# Side-chain swaps in a nanobody against a DUF59 protein

The starting design is a nanobody modelled against a DUF59 domain-containing protein from Chloroflexota, possibly one domain of a longer chain.

Target: MVTTKEEELMESLRVVIDPEIGLNVVELGLIRAIKVNEENDTANLTMILTTPFCPYGPQLIEQVRMVGNKVMSGGVTVEIGAELWDPSMMEEGAGGDWGLF

Starting nanobody: QVQLQESGGGLVQAGGSLRLSCAASRSLSDFNFLNWYRQPPGMQRELVATILINGPTIYADSVKGRFTISRDRARNTVYLQMNSLKPEDTGVYYCNAKLYDRSTGRKYDYWGQGTQVTVSS

Backbone model:
């Protein structure tokens, strides 16, 4: 099966846990866009937080960047999107391994 | 340990209202999720409503606009206000709290004993 760089990056980011909620940034729907440049193996990630002034925001952004840098040899940039987070952005079945659903 | 104790269940006519309460033995601020589940007769337990530690709420589609989850941190109590009740809302309602321990990465799951809600037609 051929996996795109975007798909690989999204799956790799599932290791990053939002410490306030206890769910990963992907299942929470915090990764809003991934723009891959395959010529230099870089990506731009658009990310949001569950609250605008989350005290863990800088640490979470840095963890996303660090994980992304392991996938993209040219590195990633992380920018904060303008969307307000809403629970409807969560993946279907989010928190399933915790028994939420 | 954590104890959760539900109250407020009972028999009510369709169209009526009930308010369920869940008293917690420790601070509600310790829990990442505070939930109400229900188990209809002969069916699996299902999520009804969630309130996250930072305030956002999530509802099952079947209860949106009719049910409201809330909390009173001063009283360590979670509520479920149930309006416009229907016979299909009948079931045992469970209070549930989930805790993510940031220091160890462990997840904890605490349940109440349940309270019966019966909605007659």
């Amino acid at each position: 099966m051929v996996t795109t760089k975007e798909e690989e990056l999204m799956e790799s980011l599932r290791v990053v846990i939002d410490p306030e909620i206890g769910l990963n940034v992907v299942e929470l729907g915090l990764i809003r866009a991934i723009k891959v440049n395959e010529e230099n193996d870089t990506a731009n990630l658009t990310m949001i937080l569950t609250t605008p002034f989350c005290p863990y925001g800088p640490q979470l952004i840095e963890q996303v960047r660090m994980v992304g840098n392991k996938v993209m040899s040219g590195g990633v940039t992380v920018e904060i999107g303008a969307e307000l987070w809403d629970p409807s952005m969560m993946e279907e079945g989010a928190g399933g391994d915790w028994g939420l659903f | 340990q954590v104890q959760l104790q539900e109250s407020g269940g009972g028999l009510v006519q369709a169209g009526g209202s009930l308010r369920l309460s869940c008293a917690a033995s420790r601070s509600l601020s310790d829990f990442n999720f505070l939930n109400w589940y229900r188990q209809p007769p002969g069916m699996q337990r299902e999520l009804v409503a969630t309130i996250l530690i930072n305030g956002p709420t999530i509802y099952a589609d079947s209860v949106k606009g009719r049910f409201t989850i809330s909390r009173d941190r001063a009283r360590n109590t979670v509520y479920l206000q149930m309006n416009s009740l229907k016979p299909e809302d009948t079931g045992v309602y469970y209070c549930n709290a989930k805790l993510y321990d940031r220091s160890t990465g462990r997840k904890y799951d605490y349940w109440g004993q349940g309270t019966q809600v019966t909605v007659s037609s």

Residues are numbered sequentially along each chain, not by an antibody scheme. All structures and outcomes here come from computation, and none has been checked by experiment.

The nanobody sits mostly on target loops. Its CDR1 residues N32 and F33 meet the target loop around I21, with F33 also reaching the target's W98 and L100. CDR2 runs from the target's E20 and T50 across to W85 and P87. CDR3 spans the target's I17, P19, Y56 and W98, while the binder's framework residues Y37 and L47 hold the target's C-terminal tail. Each design below is made from the running best and compared with it.

## 1. N54->R

The CDR2 swap N54->R is predicted to impair binding. The original asparagine hydrogen-bonds to the target's T50 and rests against E20 and T51. Arginine might seem a natural partner for that glutamate, but the design finds no reliable placement, perhaps because so long a side chain cannot reproduce the close polar fit.

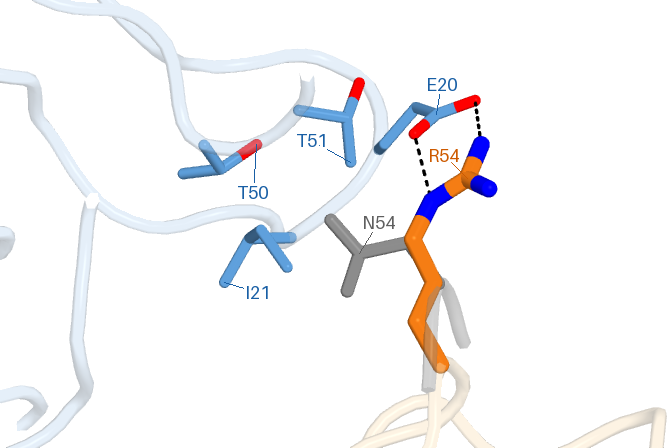
The binder's N54->R near target E20, T50 and T51, with the old side chain gray, the new one orange and target residues blue. Throughout, dashed lines are the polar contacts of just the one model drawn; a bond that most other predictions lack is treated as absent in the text.

## 2. F33->M

In CDR1, F33->M is predicted to improve binding and becomes the running best. Phenylalanine touches the target's I21, L23, W98 and L100, whereas methionine keeps only L23 and W98. Elsewhere, the binder's I58 gains target M90, but its Y37 and L47 lose contacts with the tail. A flexible hydrophobic chain may fit more comfortably than a ring, though the contacts alone do not explain the gain.

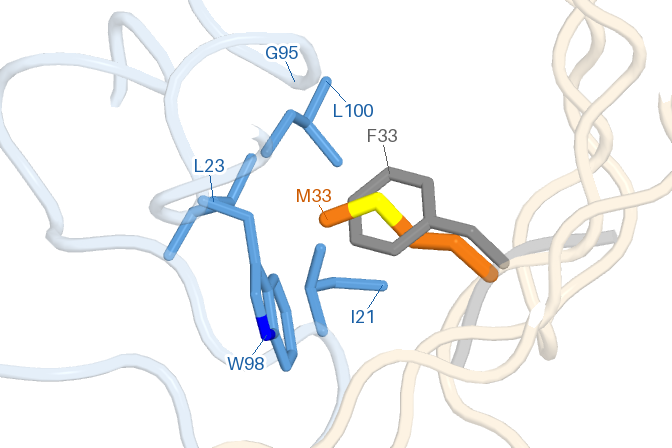
The binder's F33->M among target I21, L23, W98 and L100.

## 3. I58->K

Placing lysine in CDR2, I58->K, is predicted to impair binding. Isoleucine lies against the target's P87 and M90. Lysine stays on P87 and adds a hydrogen bond to its backbone, but gives up M90. The new bond apparently does not repay the lost nonpolar contact.

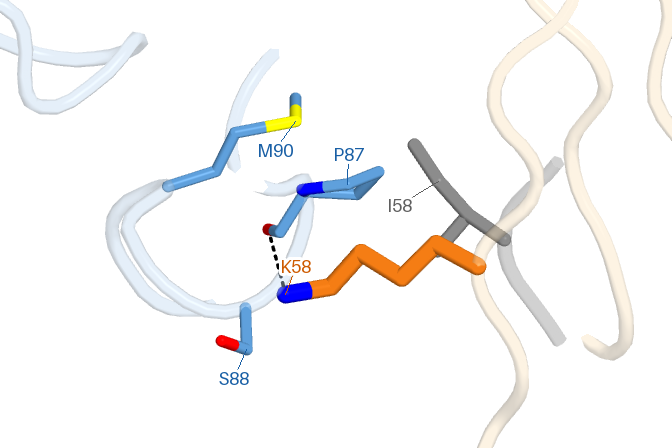
The binder's I58->K beside target P87, S88 and M90.

## 4. K107->N

The CDR3 swap K107->N is predicted to impair binding severely. In the running best, lysine lies along the target's W98 and hydrogen-bonds to the backbone of G22. Asparagine is probably too short to do both, and the complex no longer has a well-defined arrangement.

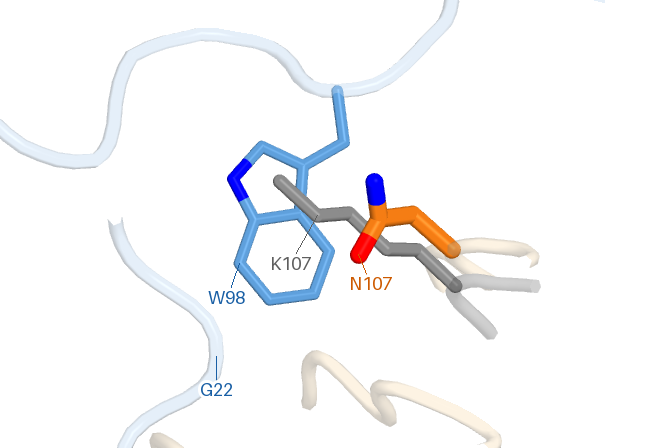
The binder's K107->N with target G22 and W98.

## 5. I58->V

Although conservative, I58->V is predicted to impair binding. Valine, one carbon smaller than isoleucine, keeps the target's P87 but no longer reaches M90. Together with the lysine design, this suggests that the position needs both nonpolar character and enough reach.

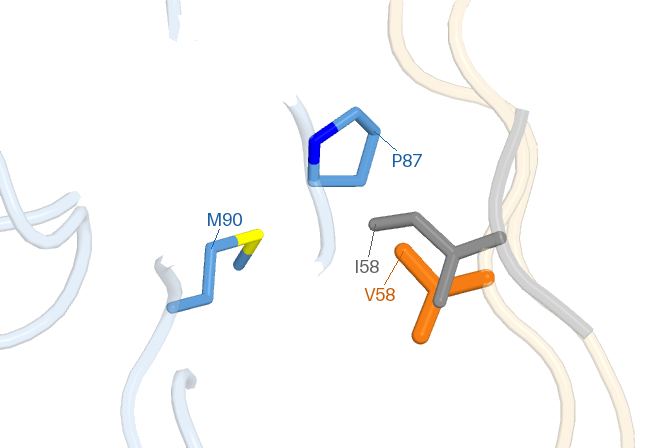
The binder's I58->V next to target P87 and M90.

## 6. L52->M

With L52->M in CDR2, predicted binding is essentially unchanged, and leucine stays. Leucine sits against the target's I21 and W85; methionine keeps both and extends to M90. The site seems to accept another hydrophobic chain of similar size, but the added contact brings no clear benefit.

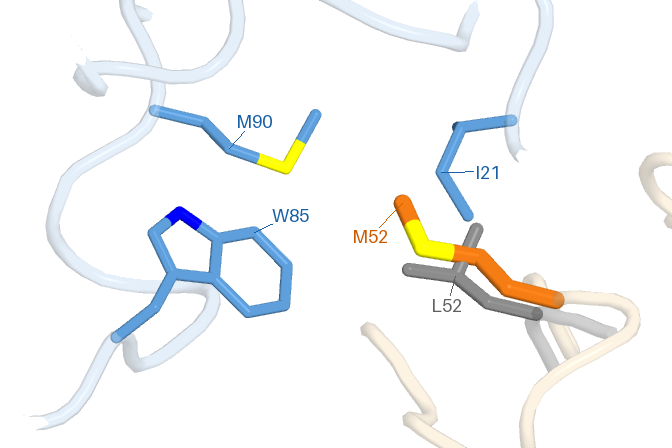
The binder's L52->M with target I21, W85 and M90.

## 7. Y108->E

Y108->E in CDR3 makes no appreciable difference to predicted binding and is not kept. Tyrosine and glutamate both only graze the target's W98. A side chain so peripheral can presumably change in shape and charge at little cost.

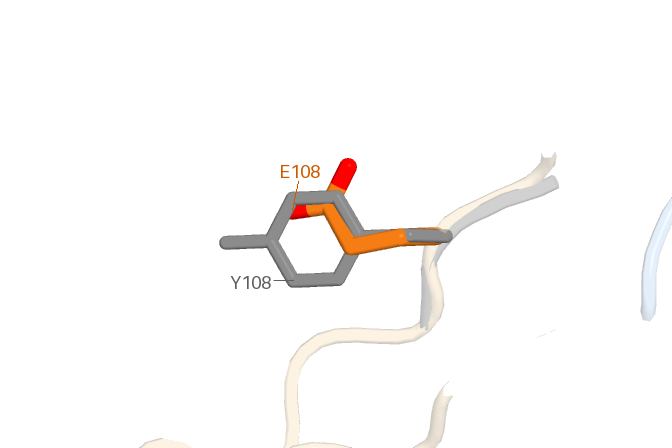
The binder's Y108->E, with no target residue near enough to be drawn.

## 8. L52->R

L52->R is predicted to impair binding sharply. Leucine's contacts with the target's I21 and W85 give way to an uncertain pose. Arginine would bring a charge into a hydrophobic patch, where it would likely shed water without finding a partner.

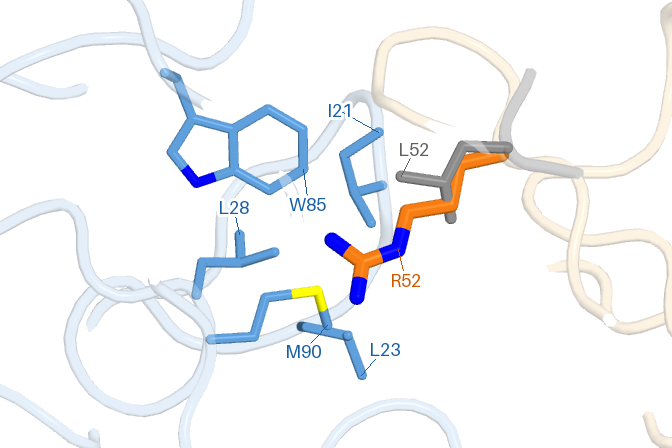
The binder's L52->R laid onto the earlier design's pose, near target I21, L23, W85 and M90.

## 9. Y100->L

Replacing a CDR3 ring, Y100->L, is predicted to impair binding. Tyrosine covers the target's I17, P19, G22 and W98, while leucine retains only P19 and W98. Hydrophobicity alone seems insufficient here, since the broad ring spans a stretch of loop that leucine cannot.

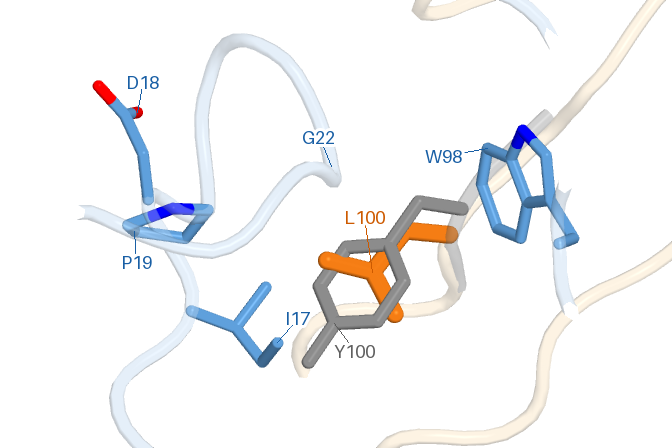
The binder's Y100->L with target I17, P19, G22 and W98.

## 10. N32->W

For N32->W in CDR1, the prediction is greatly impaired binding. Asparagine hydrogen-bonds to the backbone of the target's E20 and nestles against I21. With tryptophan, the nanobody cannot be placed reliably. The bulky ring probably crowds the loop and disrupts that bond.

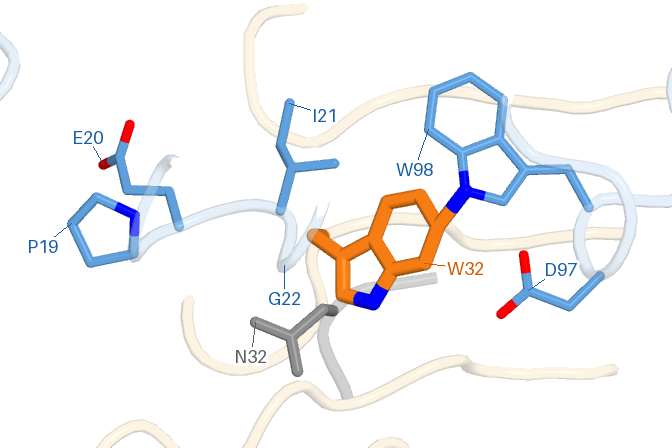
The binder's N32->W near target E20, I21, G22 and W98.

## 11. N54->S

N54->S is predicted to impair binding substantially. Asparagine bonds to the target's T50 and touches T51, but serine makes no lasting contact. The binder's M33 picks up target L100, without rescuing the design. As both a longer and a shorter polar residue fare worse, asparagine's particular length and amide group probably matter.

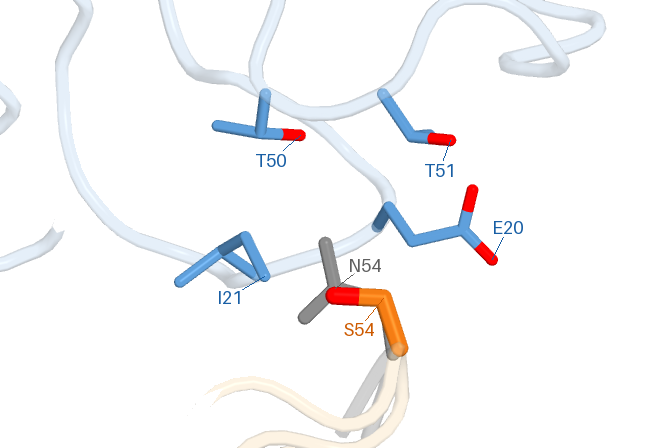
The binder's N54->S beside target E20, T50 and T51.

## 12. I58->G

Removing a side chain through I58->G is predicted to impair binding. Glycine loses the target's M90 and only brushes P87. The effect spreads, as the binder's N54 gains target E20 and its M33 loses target W98. Isoleucine's nonpolar bulk may help to seat the whole nanobody.

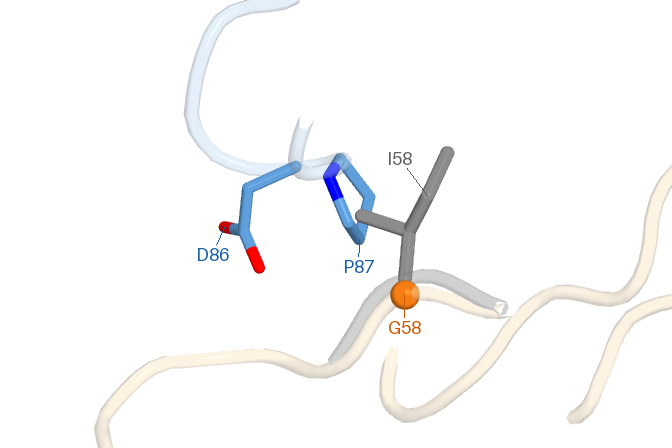
The binder's I58->G near target D86 and P87, with the old binder laid onto the new pose.

## 13. L52->V

The swap L52->V is predicted to impair binding heavily, and no dependable pose emerges. Valine is hydrophobic, but it is shorter than leucine and branches close to the backbone. It probably cannot bridge the target's I21 and W85 as leucine and methionine do.

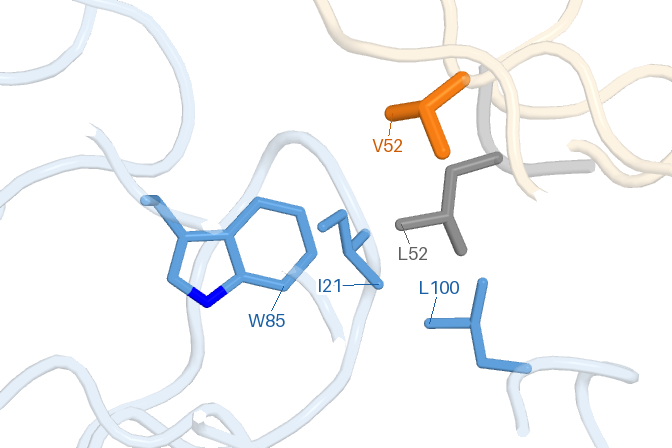
The binder's L52->V with target I21, W85 and L100.

## 14. L52->E

A large impairment of binding is predicted for L52->E. Where leucine rests on the target's I21 and W85, glutamate leaves the docking unresolved. Given the arginine design, this patch appears to reject charge of either sign.

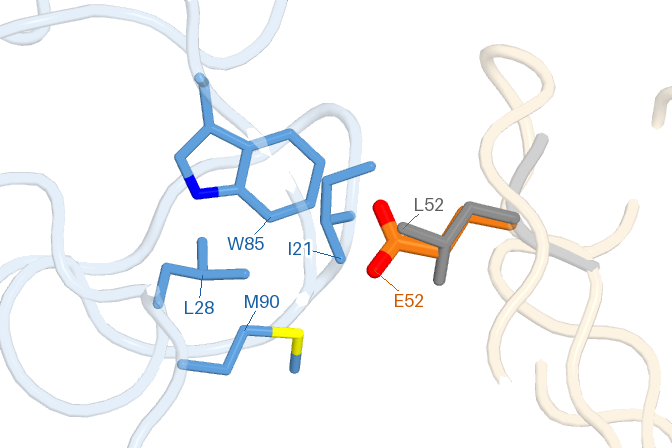
The binder's L52->E laid onto the earlier design's pose, near target I21, L28, W85 and M90.

## 15. P56->A

In CDR2, P56->A is predicted to improve binding and joins M33 in the running best. Proline touches the target's W85 and P87, and alanine only P87. However, the binder's M33 regains target L100, and its Y37 hydrogen-bonds to the backbone of target G99 and L100. Removing the rigid proline may let the nanobody settle better against the tail.

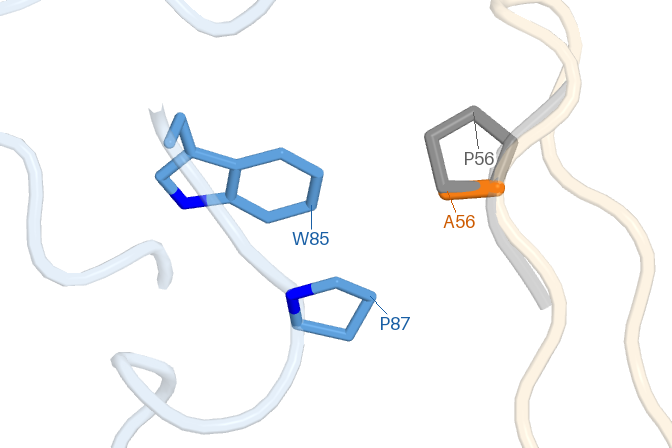
The binder's P56->A beside target W85 and P87.

## 16. L52->F

L52->F is predicted to improve binding, so it is carried forward. Phenylalanine keeps leucine's contacts with the target's I21 and W85 and adds P87 and M90. Methionine also reached M90 without a gain, so the advantage plausibly lies in a broad ring filling the patch. This swap is tried only with binder A56 present, which may help make room.

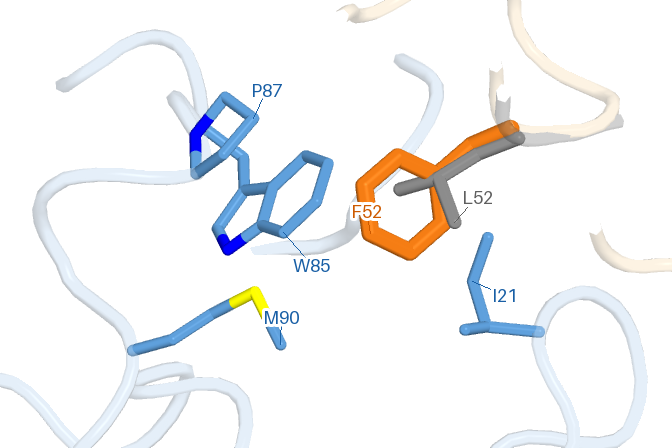
The binder's L52->F among target I21, W85, P87 and M90.

## 17. M33->R

M33->R is predicted to impair binding strongly, and methionine stays. Arginine retains the target's L23 and W98 but loses L100. The binder's Y37, K98 and K107 also lose their contacts with target G99, L100 and G22, respectively. A charge in this hydrophobic cluster seems to unsettle the surrounding interface.

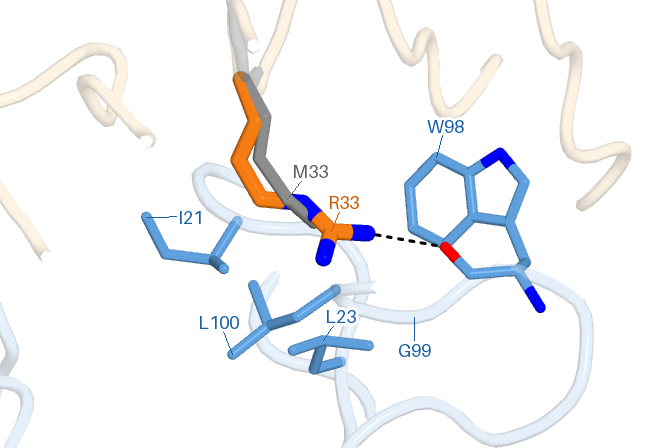
The binder's M33->R with target L23, W98, G99 and L100.

## What the predictions favor

The best design overall carries F33->M/L52->F/P56->A. It has a confidently modelled interface and is predicted to bind far better than the starting design.

Final nanobody: QVQLQESGGGLVQAGGSLRLSCAASRSLSDFNMLNWYRQPPGMQRELVATIFINGATIYADSVKGRFTISRDRARNTVYLQMNSLKPEDTGVYYCNAKLYDRSTGRKYDYWGQGTQVTVSS

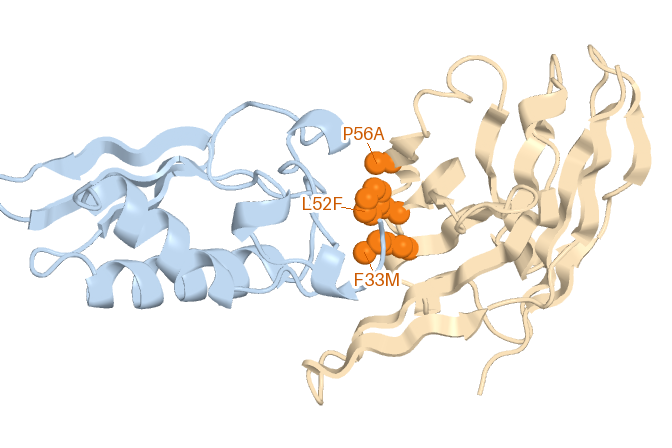
The whole final complex, with the target pale blue, the binder pale orange and the side chains that differ from the start as orange spheres.

The predictions favor a hydrophobic center. Binder position 52 does best with an aromatic ring against the target's I21, W85, P87 and M90, and position 33 with flexible methionine against the target's L23, W98 and L100. Beside these, binder position 56 prefers alanine to proline, and position 58 prefers isoleucine over the target's P87.

Around that center, the models favor side chains of closely matched shape. The binder's N32 and N54 bond to the backbone of target E20 and T50, its Y100 spreads across the target loop from I17 to G22, and its long K107 links target G22 and W98. The binder's Y37, L47, K98 and R102 also contact the target, but are never varied.

The swaps to avoid, on these predictions, are charges at binder positions 33, 52 and 58, smaller side chains at 52, 54, 58, 100 and 107, and much larger ones at 32 and 54.